# Minibinder variants against a Flavobacteriaceae DUF695 domain-containing protein

Target sequence: MVIKPADKKIVDNTFSRIIKDTFQEPLKDIININYKVKKATIPNLFFDYNLDGIGYNGIIYTVKSIDLNSDKPIDQIRKDISEFESLNPRIDLFGESNNFPPNKNKHYLVIDKYEGQKASYKELYEILSGQKSSDCNYKLINSNDLKDVTSEIKKNNAHKFSELIEKNSL

Starting binder sequence: SRLERQVREDREEFRRMMRSGRRPELILEAYFEDKGDYIQLYRRGDRYFIRNLDDGNIARLTRREFDGLIYIHDEQERRRQ

Predicted starting complex, target first:
């Protein structure tokens, strides 16, 4: 392993590397990776939204990852989660308008346990991990389980969500 | 489609309320720096709306979405100090 001795930024990027290697690289030719869902293309959106991945085959898959162990401020983390929660029902309704069955879409939030000492981050993880599945519109998973999501998407022969958008614009 | 109908109905509801004696109250008008948009947030009872001043789009919000946008704005203003 080669580490530059002059690097001064202390950033744990293990989570980002897991997301890249386990999800993004294996799926980059199958679904949209690092995709911005634009408000201009889905009528009930009021902002653009960023996702780690989005694809479809009979249902829609959305994947968002959030690294609690990075240097990202807590209010940015809360905002990112809130945006994902806001997006998912709007994607569901878009899917229904494209004849996808209701309540079958799969929305994944990838978050690992916070390992630092900041109380607000610990509390946020406890709230997220303690939610009942009936009380949120996504499934919380750890990065160690992300390969199962990748496998599911491959087995279902998913397509890029952008292809669905293109069909609707014709 | 169902989506297009819902969007149209929400916009019509907002416009009807704005013309009536039950007008939604303007709670916030602000520039959201991370989105690059000027936004109006409205409330009347249990109904919440967002109006994007840059493109004219109007959408209905859940209470949770509305509260989240107020929080984001308040944090943005705090950072300016």
């Amino acid at each position: 392993m080669v580490i530059k001795p002059a690097d001064k930024k202390i950033v744990d990027n293990t989570f980002s590397r897991i997301i890249k290697d386990t999800f993004q690289e294996p799926l980059k030719d199958i679904i949209n990776i690092n995709y911005k869902v634009k408000k201009a293309t889905i009528p009930n959106l009021f902002f653009d939204y960023n996702l780690d991945g989005i694809g479809y085959n009979g249902i829609i898959y959305t994947v968002k990852s959030i690294d609690l162990n990075s240097d990202k401020p807590i209010d940015q983390i809360r905002k990112d989660i809130s945006e994902f929660e806001s997006l998912n029902p709007r994607i569901d309704l878009f899917g229904e308008s494209n004849n996808f069955p209701p309540n079958k879409n799969k929305h994944y939030l990838v978050i690992d346990k916070y390992e630092g000492q900041k109380a607000s981050y610990k509390e946020l993880y406890e709230i997220l991990s303690g939610q009942k599945s009936s009380d949120c519109n996504y499934k919380l998973i750890n990065s160690n389980d992300l390969k199962d999501v990748t496998s599911e998407i491959k087995k279902n022969n998913a397509h890029k969500f952008s292809e669905l958008i293109e069909k609707n614009s014709l | 489609s169902r989506l297009e109908r819902q969007v149209r109905e929400d916009r019509e509801e907002f416009r009807r309320m704005m013309r009536s004696g039950r007008r939604p109250e303007l709670i916030l008008e602000a520039y959201f720096e991370d989105k690059g948009d000027y936004i109006q947030l409205y409330r009347r009872g249990d109904r919440y709306f967002i109006r994007n001043l840059d493109d004219g789009n109007i959408a209905r919000l859940t209470r949770r979405e509305f509260d989240g946008l107020i929080y984001i704005h308040d944090e943005q203003e705090r950072r300016r100090q």

All structures and effects on binding described here come from computational prediction, not from laboratory measurement.

## The binder's helices and the loop at position 35

Variant Lys35Phe has a far lower predicted affinity than the starting design, which remains the current lead. In that design, binder Lys35 extends from a loop to pack against target Phe47, hydrogen-bond to the Asp48 backbone and form a salt bridge with Glu83. A phenyl ring can supply neither polar interaction, which may explain the loss, although the variant yields no reliable pose to inspect.

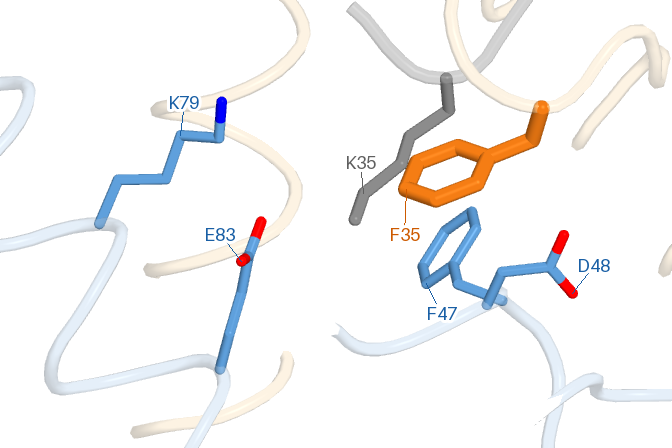
Lys35Phe, with the old side chain in gray, the new one in orange and target Phe47, Asp48, Lys79 and Glu83 in blue. Dashes in these pictures mark polar contacts in a single prediction; some don't hold up in repeat predictions, and the text doesn't count them.

The predicted affinity conferred by Ile72Phe far exceeds that of the current lead, and the replacement is kept. On the binder's second helix, Ile72 packs only against target Lys79, whereas Phe72 also reaches Arg78 and Ser82. Arginine and lysine have long hydrocarbon stems, so this charged patch probably offers a good resting surface for a broad ring.

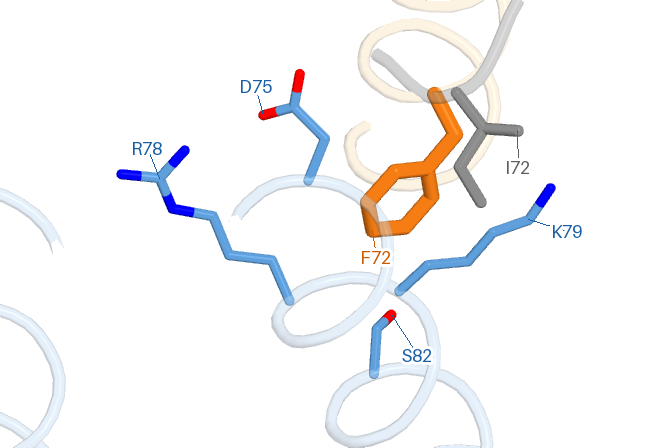
Ile72Phe with target Asp75, Arg78, Lys79 and Ser82.

The binder with Val7Tyr is predicted to underperform the current lead. Val7, on the first helix, sits against target loop residues Pro43 and Asn44. Tyrosine retains only Pro43, and binder Leu3 also loses touch with Asn44, suggesting that the bulkier side chain disturbs how the helix meets the loop.

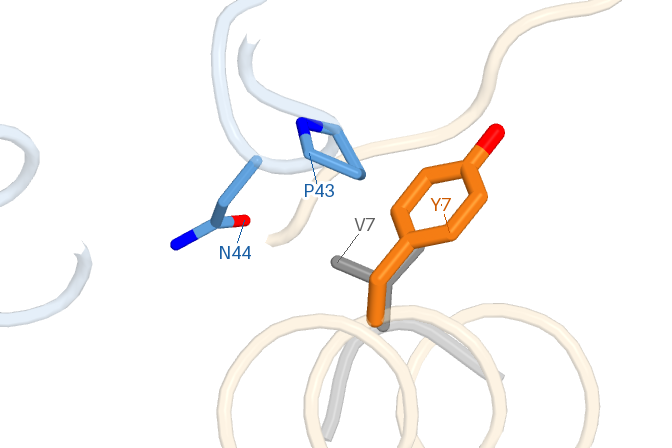
Val7Tyr with target Pro43 and Asn44.

Variant Glu75Ile has a higher predicted affinity and becomes the current lead. Binder Glu75, on the second helix, places its negative charge beside the target's Asp75. Isoleucine still packs against that aspartate but is uncharged, so relief of repulsion is the likely benefit.

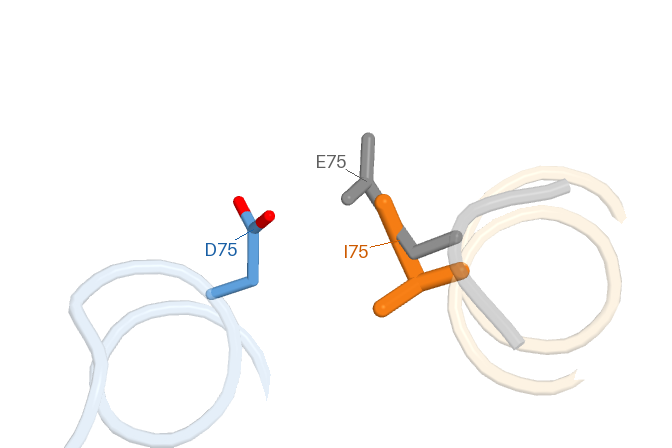
Glu75Ile with target Asp75.

The affinity conferred by Lys35Arg is predicted to trail that of the current lead. Arginine preserves the lysine's interactions with target Phe47, Asp48 and Glu83. Its charge, however, lies near target Lys79, a proximity that Lys35 shows in the starting design but not in the current lead. Repulsion or a poorer fit of the larger end group could account for the decline.

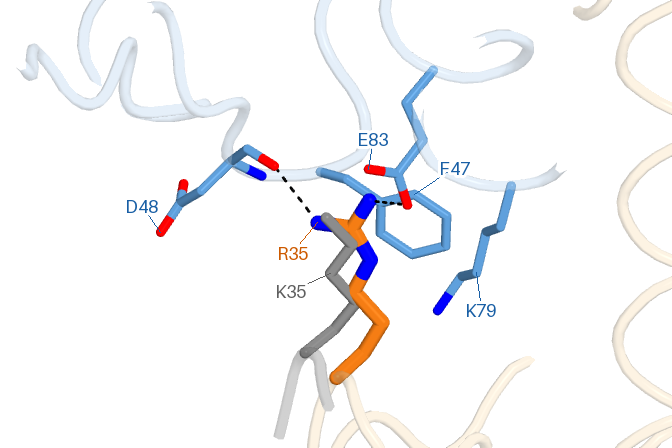
Lys35Arg with target Phe47, Asp48, Lys79 and Glu83.

## The surface around target Phe46

The binder with Leu61Ala is expected to bind less tightly than the current lead. Leu61, in the loop before the second helix, packs against target Phe46, while alanine merely grazes Arg90. Binder Glu65 loses its packing on Phe46 as well. New contacts elsewhere, from binder Arg2, Gln6 and Ile39 to target Ser97, Leu93 and Phe47 respectively, apparently do not make up for uncovering the ring.

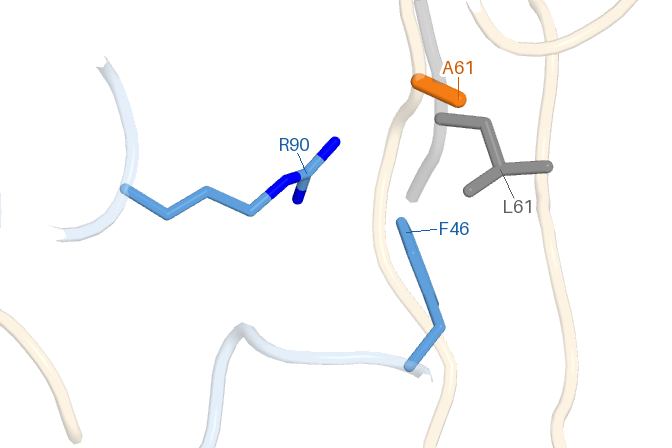
Leu61Ala with target Phe46 and Arg90.

Variant Asn52Arg has a far lower predicted affinity than the current lead. Asn52, on the third strand, only brushes target Lys39. Arginine packs against Lys39 and Phe46 and hydrogen-bonds to the Phe46 backbone, while binder Ile50 and Asn57 gain packing on Phe47 and Phe46, respectively.

In exchange, binder Leu61 loses Phe46, and the hydrogen bonds from binder Lys35 and Asn57 to the backbones of target Asp48 and Leu45 disappear. The long side chain seems to displace more useful interactions than it adds.

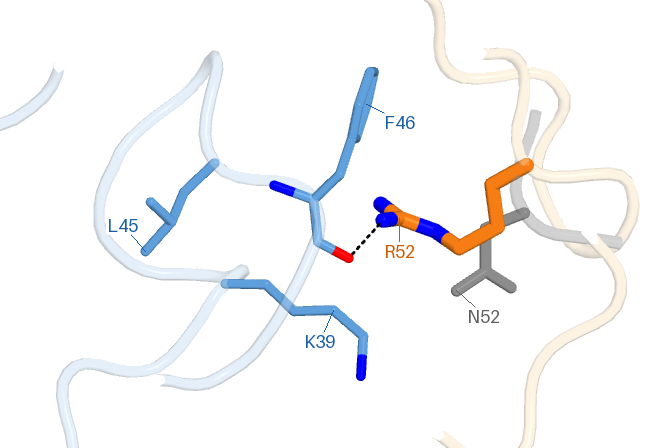
Asn52Arg with target Lys39, Leu45 and Phe46.

## The second helix and fourth strand

The predicted affinity conferred by Phe72Ile falls far below that of the current lead. Restoring isoleucine gives up the packing on target Arg78 and Ser82, leaving Lys79. Binder Ala59 also loses Phe46, and added packing by binder Asp34, Ile39 and Tyr71 does not compensate. The ring's advantage therefore holds with either glutamate or isoleucine at binder position 75.

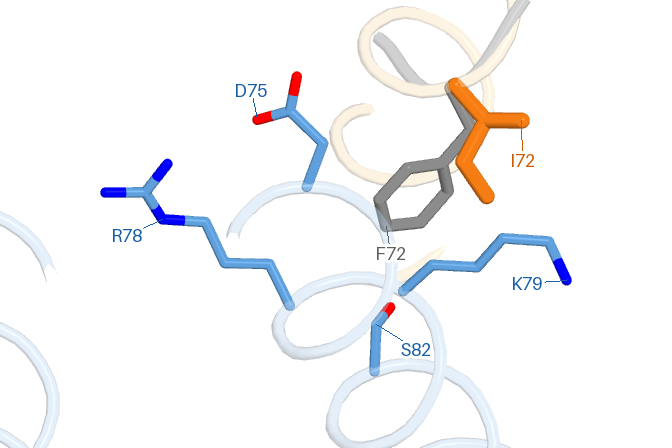
Phe72Ile with target Asp75, Arg78, Lys79 and Ser82.

The binder with Glu65Lys is predicted to underperform the current lead by a wide margin. Glu65, on the second helix, packs against target Phe46 and Ser86, hydrogen-bonds to Ser86 and forms a salt bridge with Arg90. Lysine would presumably turn that attraction into repulsion, but its contacts are unknown because the complex cannot be modelled with confidence.

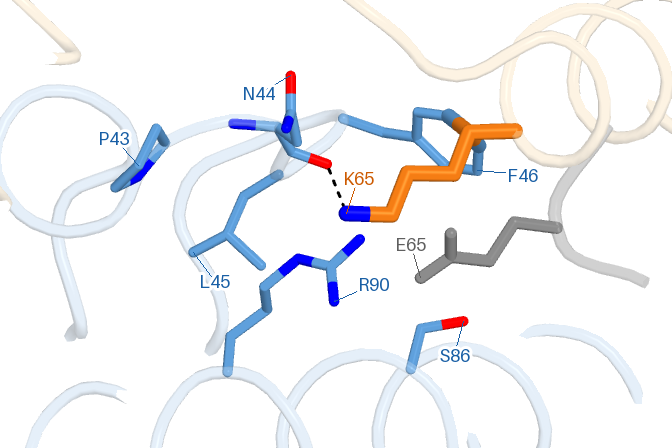
Glu65Lys with target Pro43, Asn44, Leu45, Phe46, Ser86 and Arg90.

Variant Glu65Asp has a lower predicted affinity than the current lead, though the drop is smaller than with lysine. Aspartate keeps the hydrogen bond to target Ser86, the Arg90 salt bridge and the contact with Phe46, but no longer packs against Ser86. Binder Ala59 loses Phe46, and binder Asn57 loses its bond to Leu45. The shorter acid may need the neighboring structure to shift before it can reach the same partners.

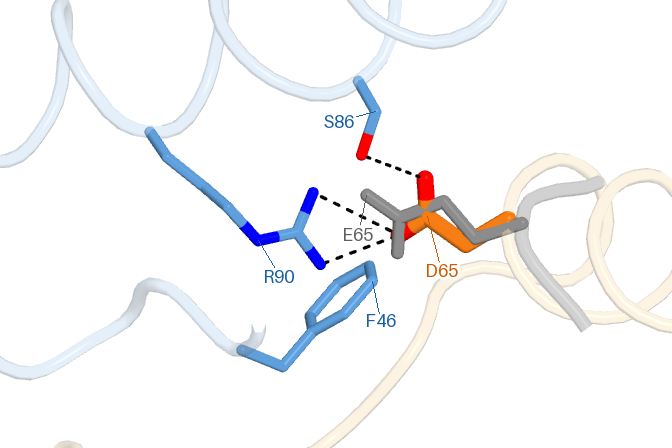
Glu65Asp with target Phe46, Ser86 and Arg90.

The predicted affinity conferred by Asn57Ser roughly equals that of the current lead, which stays unchanged. Asn57, on the fourth strand, hydrogen-bonds to the backbone of target Leu45, whereas serine makes no persistent contact. That bond appears to contribute little, so its loss is unlikely to explain the declines with Asn52Arg and Glu65Asp.

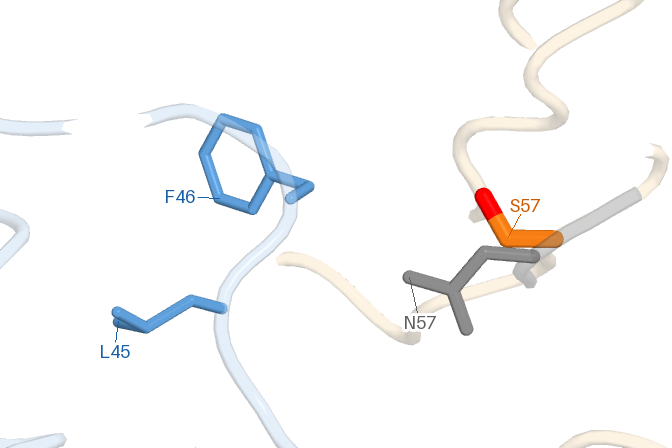
Asn57Ser with target Leu45 and Phe46.

The binder with Glu65Met is expected to bind far more weakly than the current lead, and its placement on the target is uncertain. Methionine has a reach similar to glutamate's but lacks the carboxylate that engages target Ser86 and Arg90. Together with the lysine and aspartate variants, this suggests that negative charge matters most here, with length refining the fit.

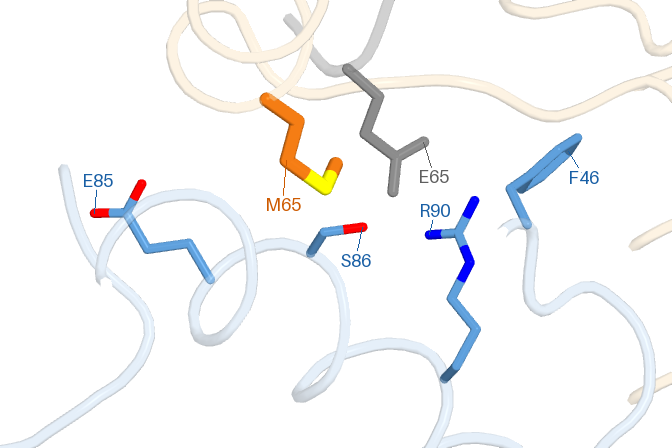
Glu65Met with target Phe46, Glu85, Ser86 and Arg90.

## Contacts with the target's helices and Phe46 loop

Variant Arg64Phe has about the same predicted affinity as the current lead and is not kept. On the second helix, it trades the salt bridge between binder Arg64 and target Glu85 for packing against the same residue. Either the new packing offsets the lost charge pair, or neither contributes much.

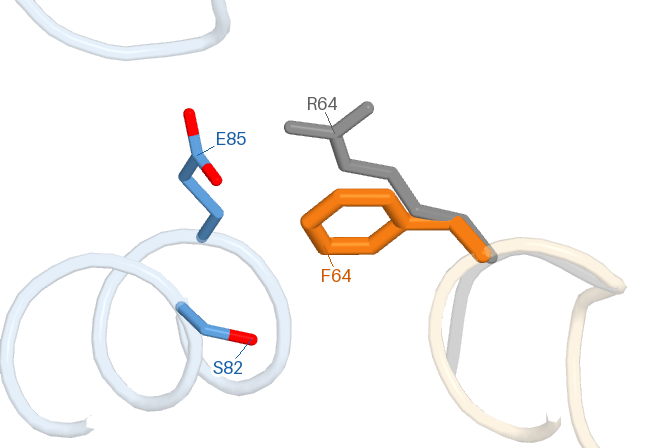
Arg64Phe with target Ser82 and Glu85.

The affinity conferred by Arg2Tyr is predicted to be close to that of the current lead, so arginine stays. At the beginning of the first helix, Arg2 forms a salt bridge with target Glu96 in the starting design but hardly reaches it in the current lead. Tyrosine only skims Leu93 and Ser97, consistent with a peripheral position.

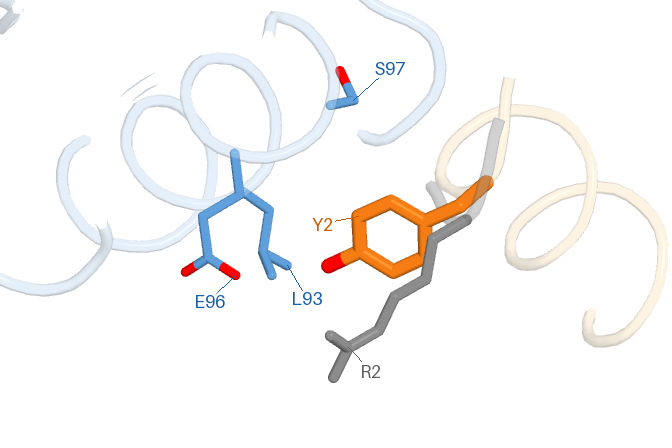
Arg2Tyr with target Leu93, Glu96 and Ser97.

The binder with Ala59Val is predicted to outbind the current lead and takes its place. Both residues pack against target Phe46 from the fourth strand, so the contacts alone do not explain the gain. Valine may fill the space beside the ring more fully, and its branched side chain generally suits a β-strand. The bond from binder Asn57 to target Leu45 is lost, again suggesting that it is dispensable.

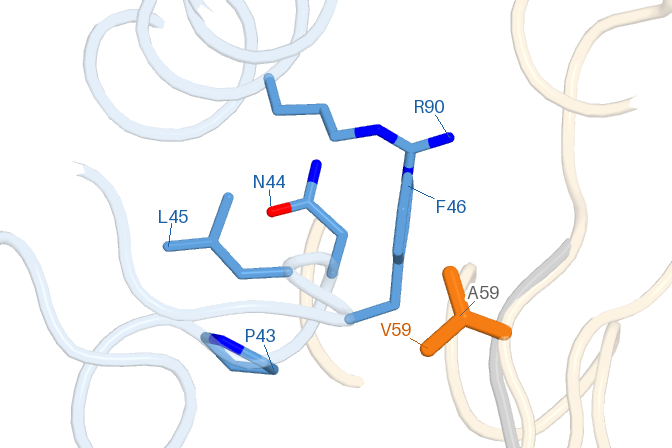
Ala59Val with target Pro43, Asn44, Leu45, Phe46 and Arg90.

Variant Ile75Thr has a predicted affinity similar to that of the current lead, and isoleucine is retained. Both side chains pack against target Asp75, and with threonine, binder Tyr71 gains a hydrogen bond to target Arg78. Since a polar neutral residue serves about as well as a hydrophobic one, the earlier gain here probably comes from removing the negative charge.

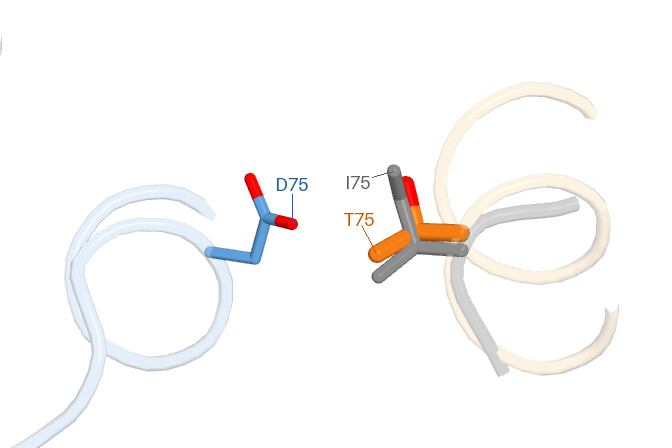
Ile75Thr with target Asp75.

## The complete interface

The best design carries Ala59Val, Ile72Phe and Glu75Ile. It has a confidently modelled interface and a far higher predicted affinity than the starting design.

Final binder sequence: SRLERQVREDREEFRRMMRSGRRPELILEAYFEDKGDYIQLYRRGDRYFIRNLDDGNIVRLTRREFDGLIYFHDIQERRRQ

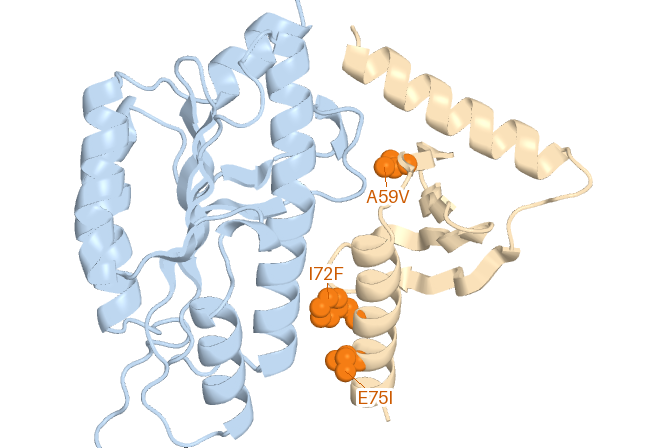
The final complex, with the target in pale blue, the binder in pale orange and the side chains that differ from the start as orange spheres.

## What the target wants from a binder

The predictions favor hydrophobic cover for the target's Phe46 and Phe47. Binder Val59 and Leu61 supply it at Phe46, and both outperform alanine. Ile50 and Leu69 contact both rings, although neither is varied. On the target's helical surface, the predictions favor an aromatic ring at binder position 72, lying across Arg78, Lys79 and Ser82, and a neutral residue such as isoleucine or threonine at position 75, opposite target Asp75.

Among charged residues, they favor glutamate at binder position 65, paired with target Ser86 and Arg90, and lysine at position 35, paired with Glu83 and the Asp48 backbone. Even the conservative replacements at these positions lower predicted affinity. Positions 2, 57 and 64 tolerate the replacements tried.

The changes to avoid, by these predictions, are removing the charge at binder position 35 or 65, placing an acid beside target Asp75, and shrinking the side chain at 61 or 72. Extra bulk is also disfavored as tyrosine at position 7 or arginine at 52, where it comes at the cost of existing contacts with the target's loop.